# Changing a minibinder against an Actinomycetes polyketide cyclase/dehydrase

The target, a polyketide cyclase/dehydrase: MPVPSAELLHDTIDIDATPEQVWELISDLRRMPQWSPQVDSVRLREGFDRIELGAEFTHLNHEGDLKWTTHSTIVRFEPEQEIAFRIEENWVVWSFQTTPLPKGQTRLSQRRETPAGISDYSRELTEKYLGGQQAFTQVLRAGMRQTLEAIKAAAEQSDRTT

The starting binder, 80 residues long: MSSASAKNLTEAEATAAAQRIIDALQEEGDLEKALEVIRENVSVLPVKKAVYVYAIVGEGKLKDEWERVVKEGERLLAQQ

Co-folded model of the target and the binder:
């Protein structure tokens, strides 16, 4: 059950491509390494063979020279509108939404929801070692912006003018 | 004959220690091995790296194990 006041992060970008074109890119989580520099690979978990509601993935991630694995499940899946996946290791839900704009353009939204909340001990450690909650949040926002900009660039690469 | 430099780890050494902790907990399911790693490599930098990974993965199914490793690191830092 989500906590409505939990730290929701939200960012958007306007893309000169149709919602269908944007959806093709964002709906396949295995493309994530193209958008997010911390993600080395995303693969369907053993026992899954298609991308749909309830599909599970293994993510290989890095920060500098550190590497770690996370696992996700698609928890919302509405074609050409929304895909959301929950990370089993921290219960964070990441999602993308598309909204049509005039002239065949798209507004892409990215959201990070923390429905399980964040423990007091985790907050204490963030203050002590990671520069505080505001600084940690700014790292997350920067990664979200980078992801949105990479998706925009990829979607707009169908541009045939020189 | 003892290592006088154990508490002055380089960035590379701290990263290697943090990686051994990650592997021990997440791939091997071996809490005692992870505790041995932090005990052998106590300094602010490996503890900070472990805290960073904990912030990403520690609130899930390995929460108790990650907390024990980070708390051990903090205990050892407090003794310095």
């Amino acid at each position: 059950m989500p906590v409505p006041s939990a730290e929701l992060l939200h960012d958007t970008i306007d893309i000169d491509a149709t919602p269908e074109q944007v959806w093709e890119l964002i709906s396949d989580l295995r493309r994530m390494p193209q958008w997010s520099p911390q993600v080395d690979s995303v693969r369907l978990r053993e026992g899954f063979d298609r991308i749909e509601l309830g599909a599970e993935f293994t993510h290989l991630n890095h920060e500098g020279d550190l590497k770690w694995t996370t696992h996700s499940t698609i928890v919302r899946f509405e074609p050409e509108q929304e895909i959301a996946f929950r990370i089993e290791e921290n219960w964070v839900v990441w999602s993308f939404q598309t909204t049509p704009l005039p002239k065949g353009q798209t507004r892409l939204s990215q959201r990070r929801e923390t429905p399980a909340g964040i423990s007091d001990y985790s907050r204490e450690l963030t203050e002590k070692y990671l520069g505080g909650q505001q600084a940690f949040t700014q790292v997350l926002r920067a990664g979200m912006r980078q992801t949105l900009e990479a998706i925009k660039a990829a979607a707009e690469q169908s541009d045939r003018t020189t | 004959m003892s290592s006088a430099s154990a508490k002055n780890l380089t960035e590379a050494e701290a990263t290697a220690a943090a990686q051994r902790i990650i592997d021990a907990l997440q791939e091997e399911g071996d809490l005692e091995k992870a505790l041995e790693v932090i005990r052998e490599n106590v300094s602010v930098l490996p503890v900070k790296k472990a805290v960073y990974v904990y912030a990403i993965v520690g609130e899930g199914k390995l929460k108790d194990e990650w907390e024990r490793v980070v708390k051990e690191g903090e205990r050892l830092l407090a003794q310095q």

The site spans a target strand carrying Leu66, Lys67, Trp68 and Thr69, a loop with Glu89 and Asn90, and a helical surface with Tyr121, Leu125, Lys128 and Tyr129. All structures and binding outcomes here are computed, not measured.

Each mutant builds on the incumbent, the best design so far. Changed residues belong to the binder, and the partners they touch belong to the target.

## Val57 to His, Val70 to Ser

Val57 rests against Glu89, and Val70 against Leu125. What happens when they become histidine and serine?

Result: The mutant underperforms in silico. His57 meets Asn90, Ser70 meets Tyr121, and the binder's Gly60 loses its backbone hydrogen bond with Glu89. Either change may disturb the local fit.

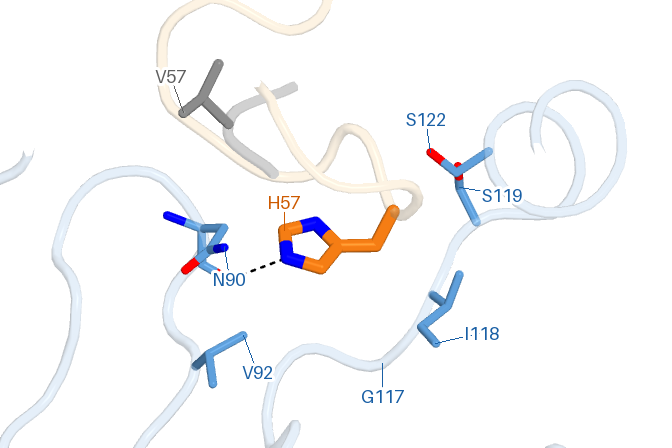
Val57 to His near target Asn90 and Ser119, with the old binder overlaid on the new pose (old side chain gray, new orange, target blue). Throughout, dashed lines are the polar contacts of just the one model drawn; the discussion ignores those that don't recur across predictions.

## Ala18 to Ile, Gln19 to Met

In helix 1, Ala18 grazes Leu66 and Gln19 hydrogen-bonds to the backbone of Lys67. How do isoleucine and methionine compare?

Result: The predicted effect is negative. Both touch Leu66, but the Lys67 bond goes, as does the bond from binder Tyr52 to Gln38. Nonpolar contact may not repay those losses.

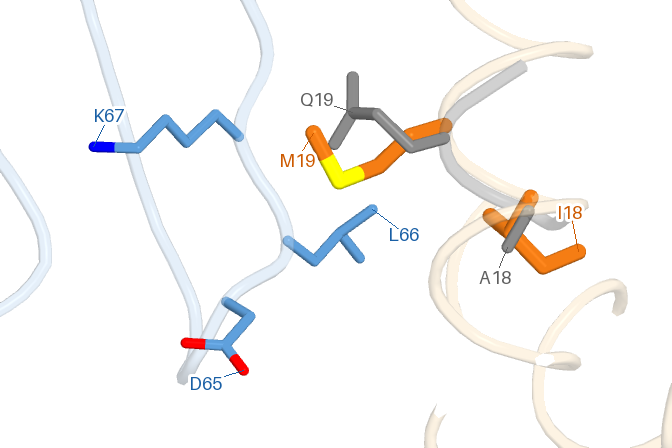
Ala18 to Ile and Gln19 to Met beside target Asp65, Leu66 and Lys67.

## Ile56 to Gln, Glu59 to Gly

Ile56, in helix 3, lies against Trp68 and bonds to Asn90 through its backbone. Glu59, in the following loop, hydrogen-bonds to Ser119. What do glutamine and glycine do here?

Result: A predicted gain makes this the incumbent. Gln56 keeps the same contacts, while Gly59 gives up Ser119 and only brushes Glu89, Asn90 and Trp91. Glutamine may suit the partly polar surroundings, or glycine may relax the loop.

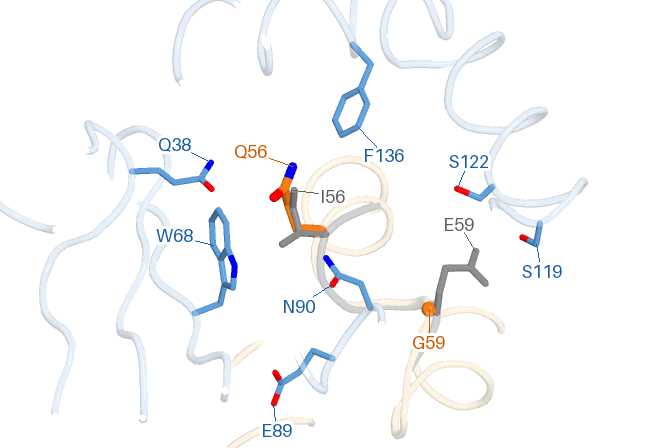
Ile56 to Gln and Glu59 to Gly among target Trp68, Glu89, Asn90 and Ser119.

## Val51 to Asn, Glu67 to Tyr

Val51, in helix 3, nestles among Leu125, Tyr129 and Leu130, while Glu67, in helix 4, touches Tyr121. How do asparagine and tyrosine fare?

Result: The pair is predicted to destabilize the complex. Tyr67 still touches Tyr121, but Asn51 retains only Tyr129. A polar amide probably suits this leucine-rich patch poorly.

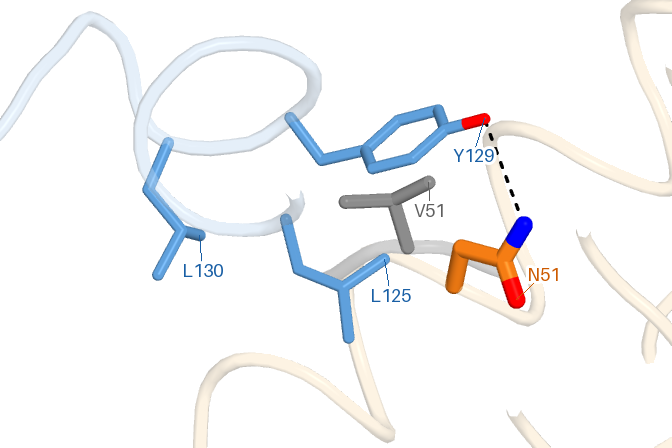
Val51 to Asn facing target Leu125, Tyr129 and Leu130.

## Thr15 to Val, Gly59 to Ile

Thr15, in helix 1, contacts Asp65 and Leu66, and Gly59 skims Glu89 through Trp91. What if they become valine and isoleucine?

Result: The predicted loss is large. The binder cannot be placed reliably, so contacts offer no explanation. A branched side chain might restrict the loop, or threonine's hydroxyl might matter.

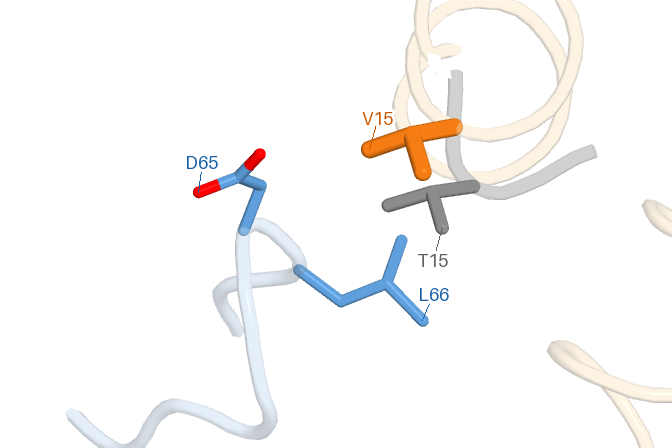
Thr15 to Val beside target Asp65 and Leu66.

## Lys48 to Gly, Gln56 to Ile

Lys48, in helix 3, leans on Tyr129, and Gln56 engages Trp68 and Asn90. What follows from glycine at 48 and a return to isoleucine at 56?

Result: This mutant underperforms in silico. Ile56 keeps the same partners, but Gly48 hardly reaches Tyr129. Glycine may cost packing and helix stability, and losing glutamine could also contribute.

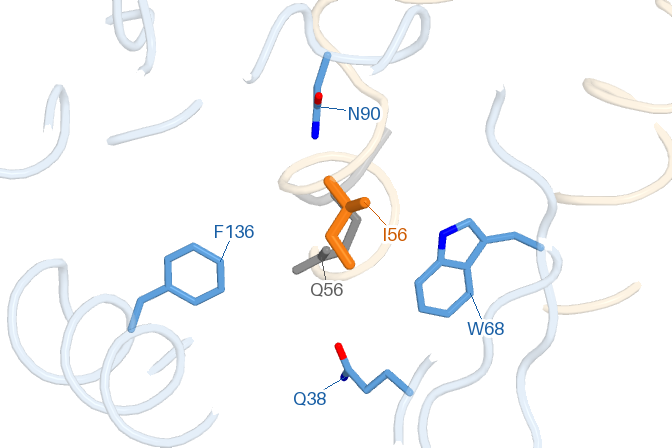
Gln56 to Ile with target Gln38, Trp68, Asn90 and Phe136.

## Gln56 to His, Val70 to Ala

Gln56 sits against Trp68, and Val70, in helix 4, against Leu125. How does the complex respond to histidine and alanine?

Result: The predicted effect is strongly negative. His56 keeps the Asn90 bond but trades Trp68 for Phe136. Ala70 leaves Leu125 for Tyr121, as serine did, suggesting that reaching Leu125 takes valine's bulk.

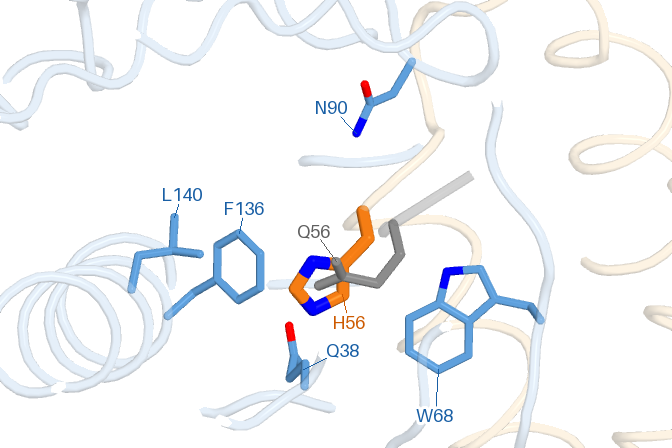
Gln56 to His near target Trp68, Asn90 and Phe136.

## Tyr52 to Ser, Glu74 to Tyr

Tyr52, in helix 3, hydrogen-bonds to Gln38 and Glu63 and touches Leu130 and Phe136. Glu74, in helix 4, hydrogen-bonds to Tyr121 and Tyr129 and forms a salt bridge with Lys128. What comes of serine and tyrosine in their places?

Result: A large predicted loss, with no dependable binding arrangement. Serine lacks the ring's reach and tyrosine lacks glutamate's charge, so either change could remove an anchor.

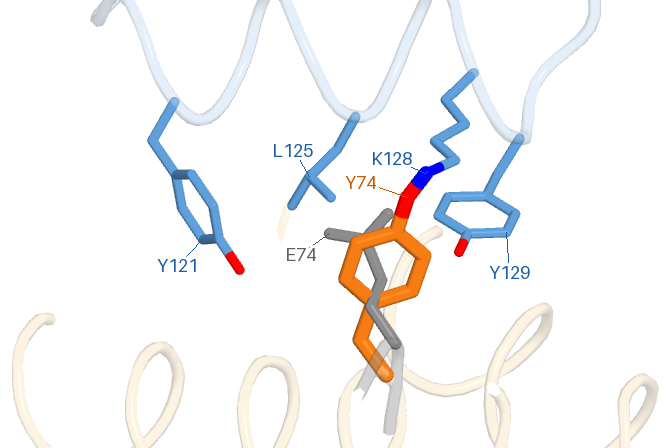
Glu74 to Tyr with target Tyr121, Leu125, Lys128 and Tyr129.

## Gly29 to Asp, Pro46 to Val

Neither Gly29, in a loop, nor Pro46, in helix 3, touches the target consistently. What happens with aspartate and valine?

Result: The mutant far outperforms the incumbent in silico and replaces it. Neither new residue makes steady contact, but binder Val53 now meets Trp68, and the backbone of binder Gly59 bonds to Trp91. The effect looks indirect: replacing proline may regularize the helix, or replacing glycine may steady the loop.

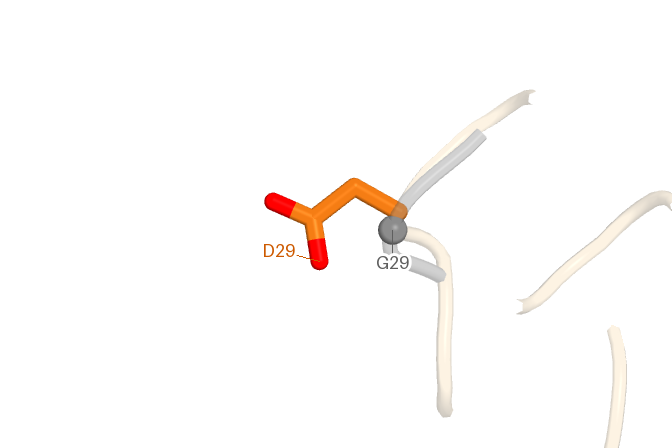
Gly29 to Asp, with no target residue close enough to draw.

## Gln26 to Ala, Val51 to Ile

Gln26, in helix 1, hydrogen-bonds to the backbone of Thr69, and Val51 contacts Leu125, Tyr129 and Leu130. How do alanine and isoleucine perform?

Result: They are predicted to destabilize the complex greatly. Ala26 loses the bond and Ile51 keeps its partners, while the binder shifts on the target. The missing bond or the added bulk could be responsible.

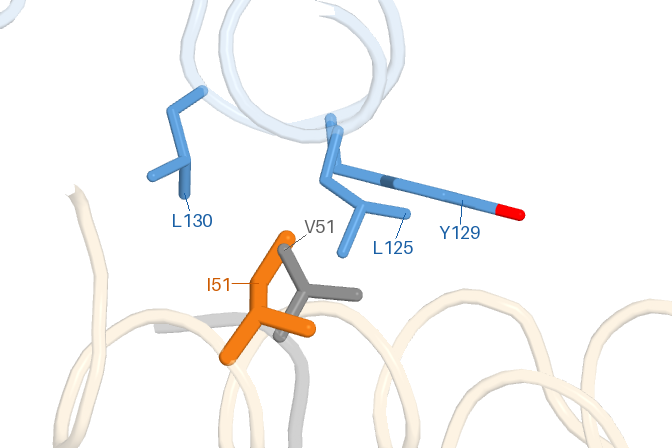
Val51 to Ile against target Leu125, Tyr129 and Leu130.

## Val51 to Leu, Ala78 to Glu

Val51 occupies that same patch, while Ala78, in helix 4, has no regular partner. What do leucine and glutamate bring?

Result: A large predicted loss. Glu78 forms a salt bridge with Lys128 and Leu51 keeps its partners, but binder Tyr54 leaves Leu125 and the bond to Trp91 disappears. Leucine may crowd its neighbors out of position.

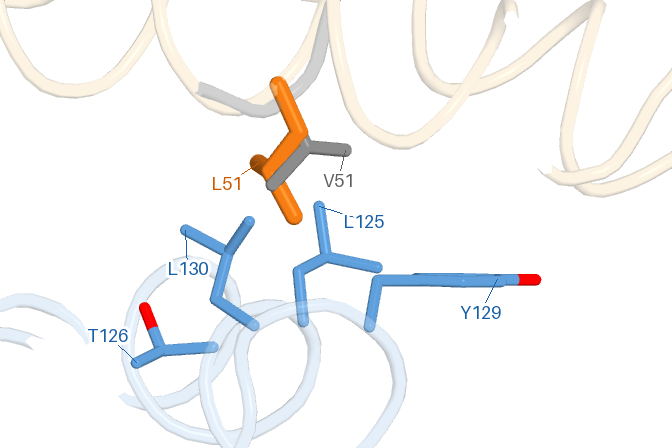
Val51 to Leu among target Leu125, Thr126, Tyr129 and Leu130.

## Ile22 to Leu, Glu74 to Met

Ile22, in helix 1, touches Trp68, and Glu74 makes polar links to Tyr121, Lys128 and Tyr129. What if they become leucine and methionine?

Result: The mutant underperforms by a wide margin in silico. Leu22 adds contact with Leu66, and Met74 lies against Leu125 and Tyr129. Glutamate's hydrogen bonds and salt bridge are gone, a plausible cause.

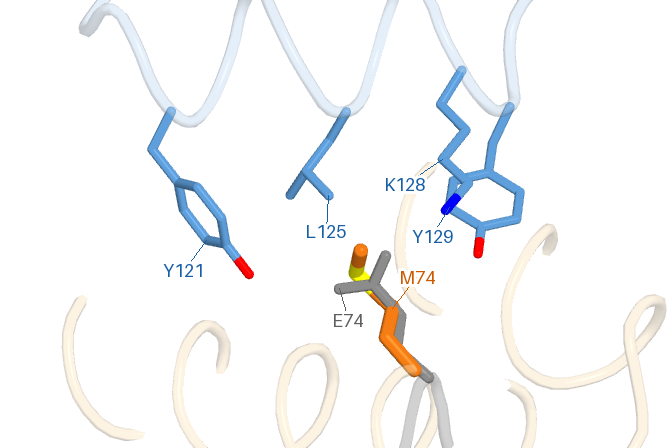
Glu74 to Met beside target Tyr121, Leu125, Lys128 and Tyr129.

## Thr15 to Phe, Gln56 to Ile

Thr15 meets Asp65 and Leu66, and Gln56 meets Trp68 and Asn90. How do phenylalanine and isoleucine compare?

Result: The predicted effect is sharply negative. Both positions keep their partners, yet binder Tyr52 and Val53 lose Trp68. The bulky ring, the isoleucine or both may unsettle the fit along the target strand.

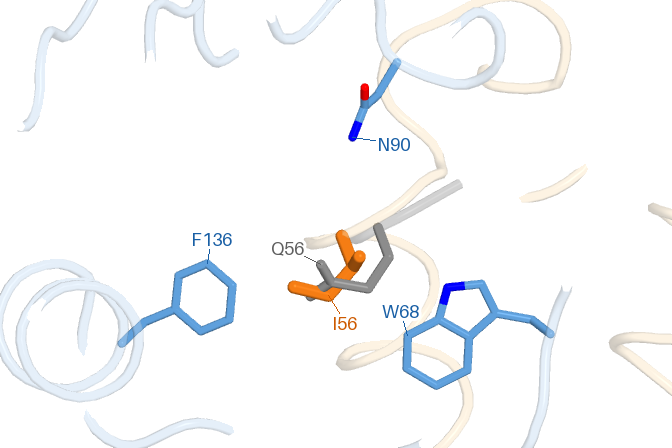
Gln56 to Ile near target Trp68, Asn90 and Phe136.

## Val47 to Ala, Gln56 to Glu

In helix 3, Val47 rests on Tyr129 and Gln56 on Trp68. What is the effect of alanine and glutamate?

Result: The predicted loss is large. Both keep their contacts and Glu56 adds Phe136, though binder Val53 loses Trp68. These small differences explain little, but burying a charge among aromatic rings may be costly.

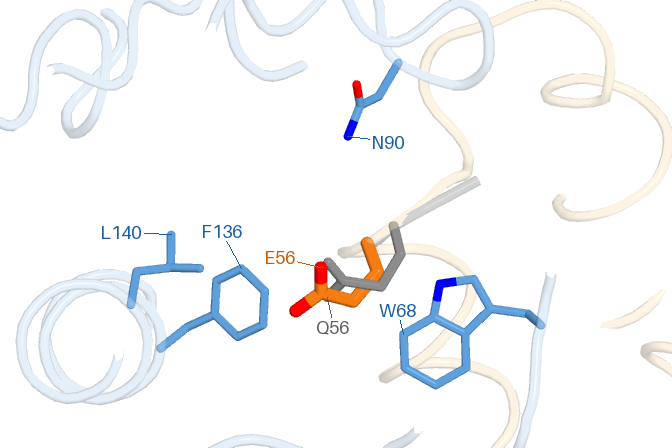
Gln56 to Glu with target Trp68, Asn90, Phe136 and Leu140.

## Val57 to Met, Lys61 to Glu

Val57, in helix 3, touches Trp68 and Glu89, while loop residue Lys61 has no lasting contact. How do methionine and glutamate fare?

Result: The mutant underperforms in silico. Met57 adds target Thr70 and a backbone bond to Asn90, and Glu61 hydrogen-bonds to Ser119. Losses elsewhere, including the bond from binder Gly59 to Trp91, may outweigh these additions.

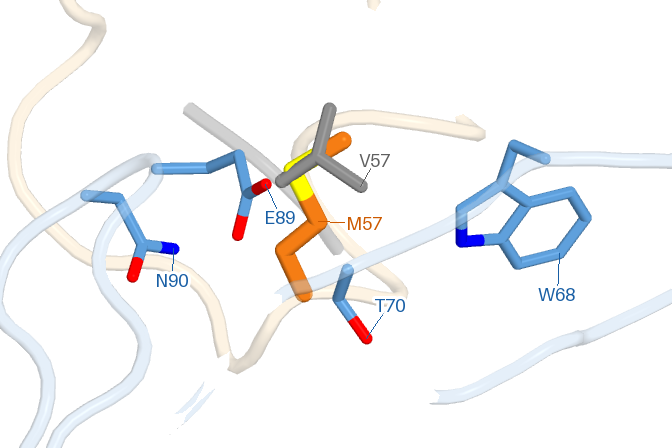
Val57 to Met near target Trp68, Thr70, Glu89 and Asn90, with the old binder overlaid on the new pose.

## Lys48 to Leu, Val51 to Leu

Both residues touch Tyr129, and Val51 also reaches Leu125 and Leu130. What does leucine do at both positions?

Result: It is predicted to destabilize the complex severely. Both keep Tyr129, but Leu51 loses Leu130 and binder Tyr54 again leaves Leu125, consistent with crowding at 51.

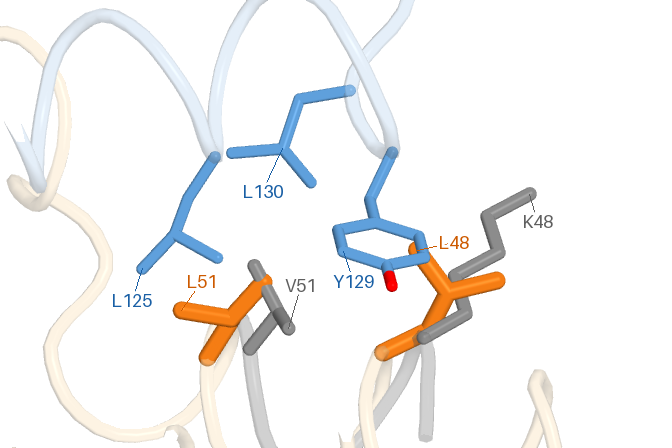
Lys48 to Leu and Val51 to Leu facing target Leu125, Tyr129 and Leu130.

## What this target wants

The best design carries Gly29 to Asp, Pro46 to Val, Ile56 to Gln and Glu59 to Gly. It far outperforms the start in silico, with a confidently modelled interface.

Its sequence: MSSASAKNLTEAEATAAAQRIIDALQEEDDLEKALEVIRENVSVLVVKKAVYVYAQVGGGKLKDEWERVVKEGERLLAQQ

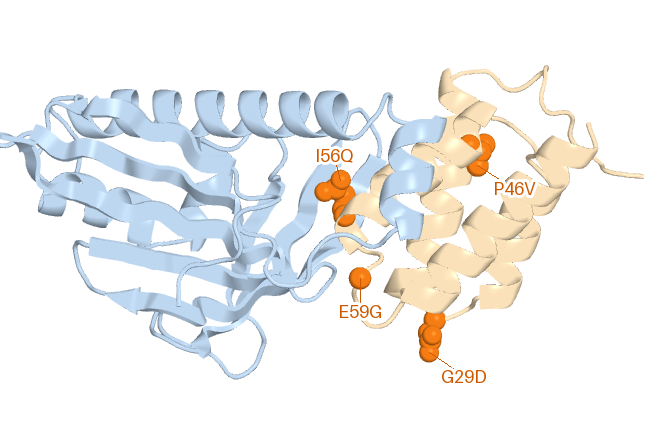
The final complex, with the target pale blue, the binder pale orange and changed side chains as orange spheres.

Every mutant pairs two changes, so preferences at single positions are inferences. In helix 3, the predictions favor a compact, nonpolar Val51 against the target's Leu125, Tyr129 and Leu130, a large, hydrogen-bonding Tyr52, and a neutral Gln56 beside target Trp68. They also favor Val57 and a flexible Gly59 near the target's Glu89.

On the flanks, they favor binder Thr15 and the amides of Gln19 and Gln26 along the target strand, Val70 against Leu125, and an acidic Glu74 linking Tyr121, Lys128 and Tyr129. Away from direct contact, binder Asp29 and Val46 are favored as a pair.

The predictions argue against enlarging position 51 or making it polar, shrinking 52 or 70, and trading established hydrogen bonds for nonpolar contact. A new salt bridge or hydrogen bond is no promise of a predicted gain when the existing fit suffers.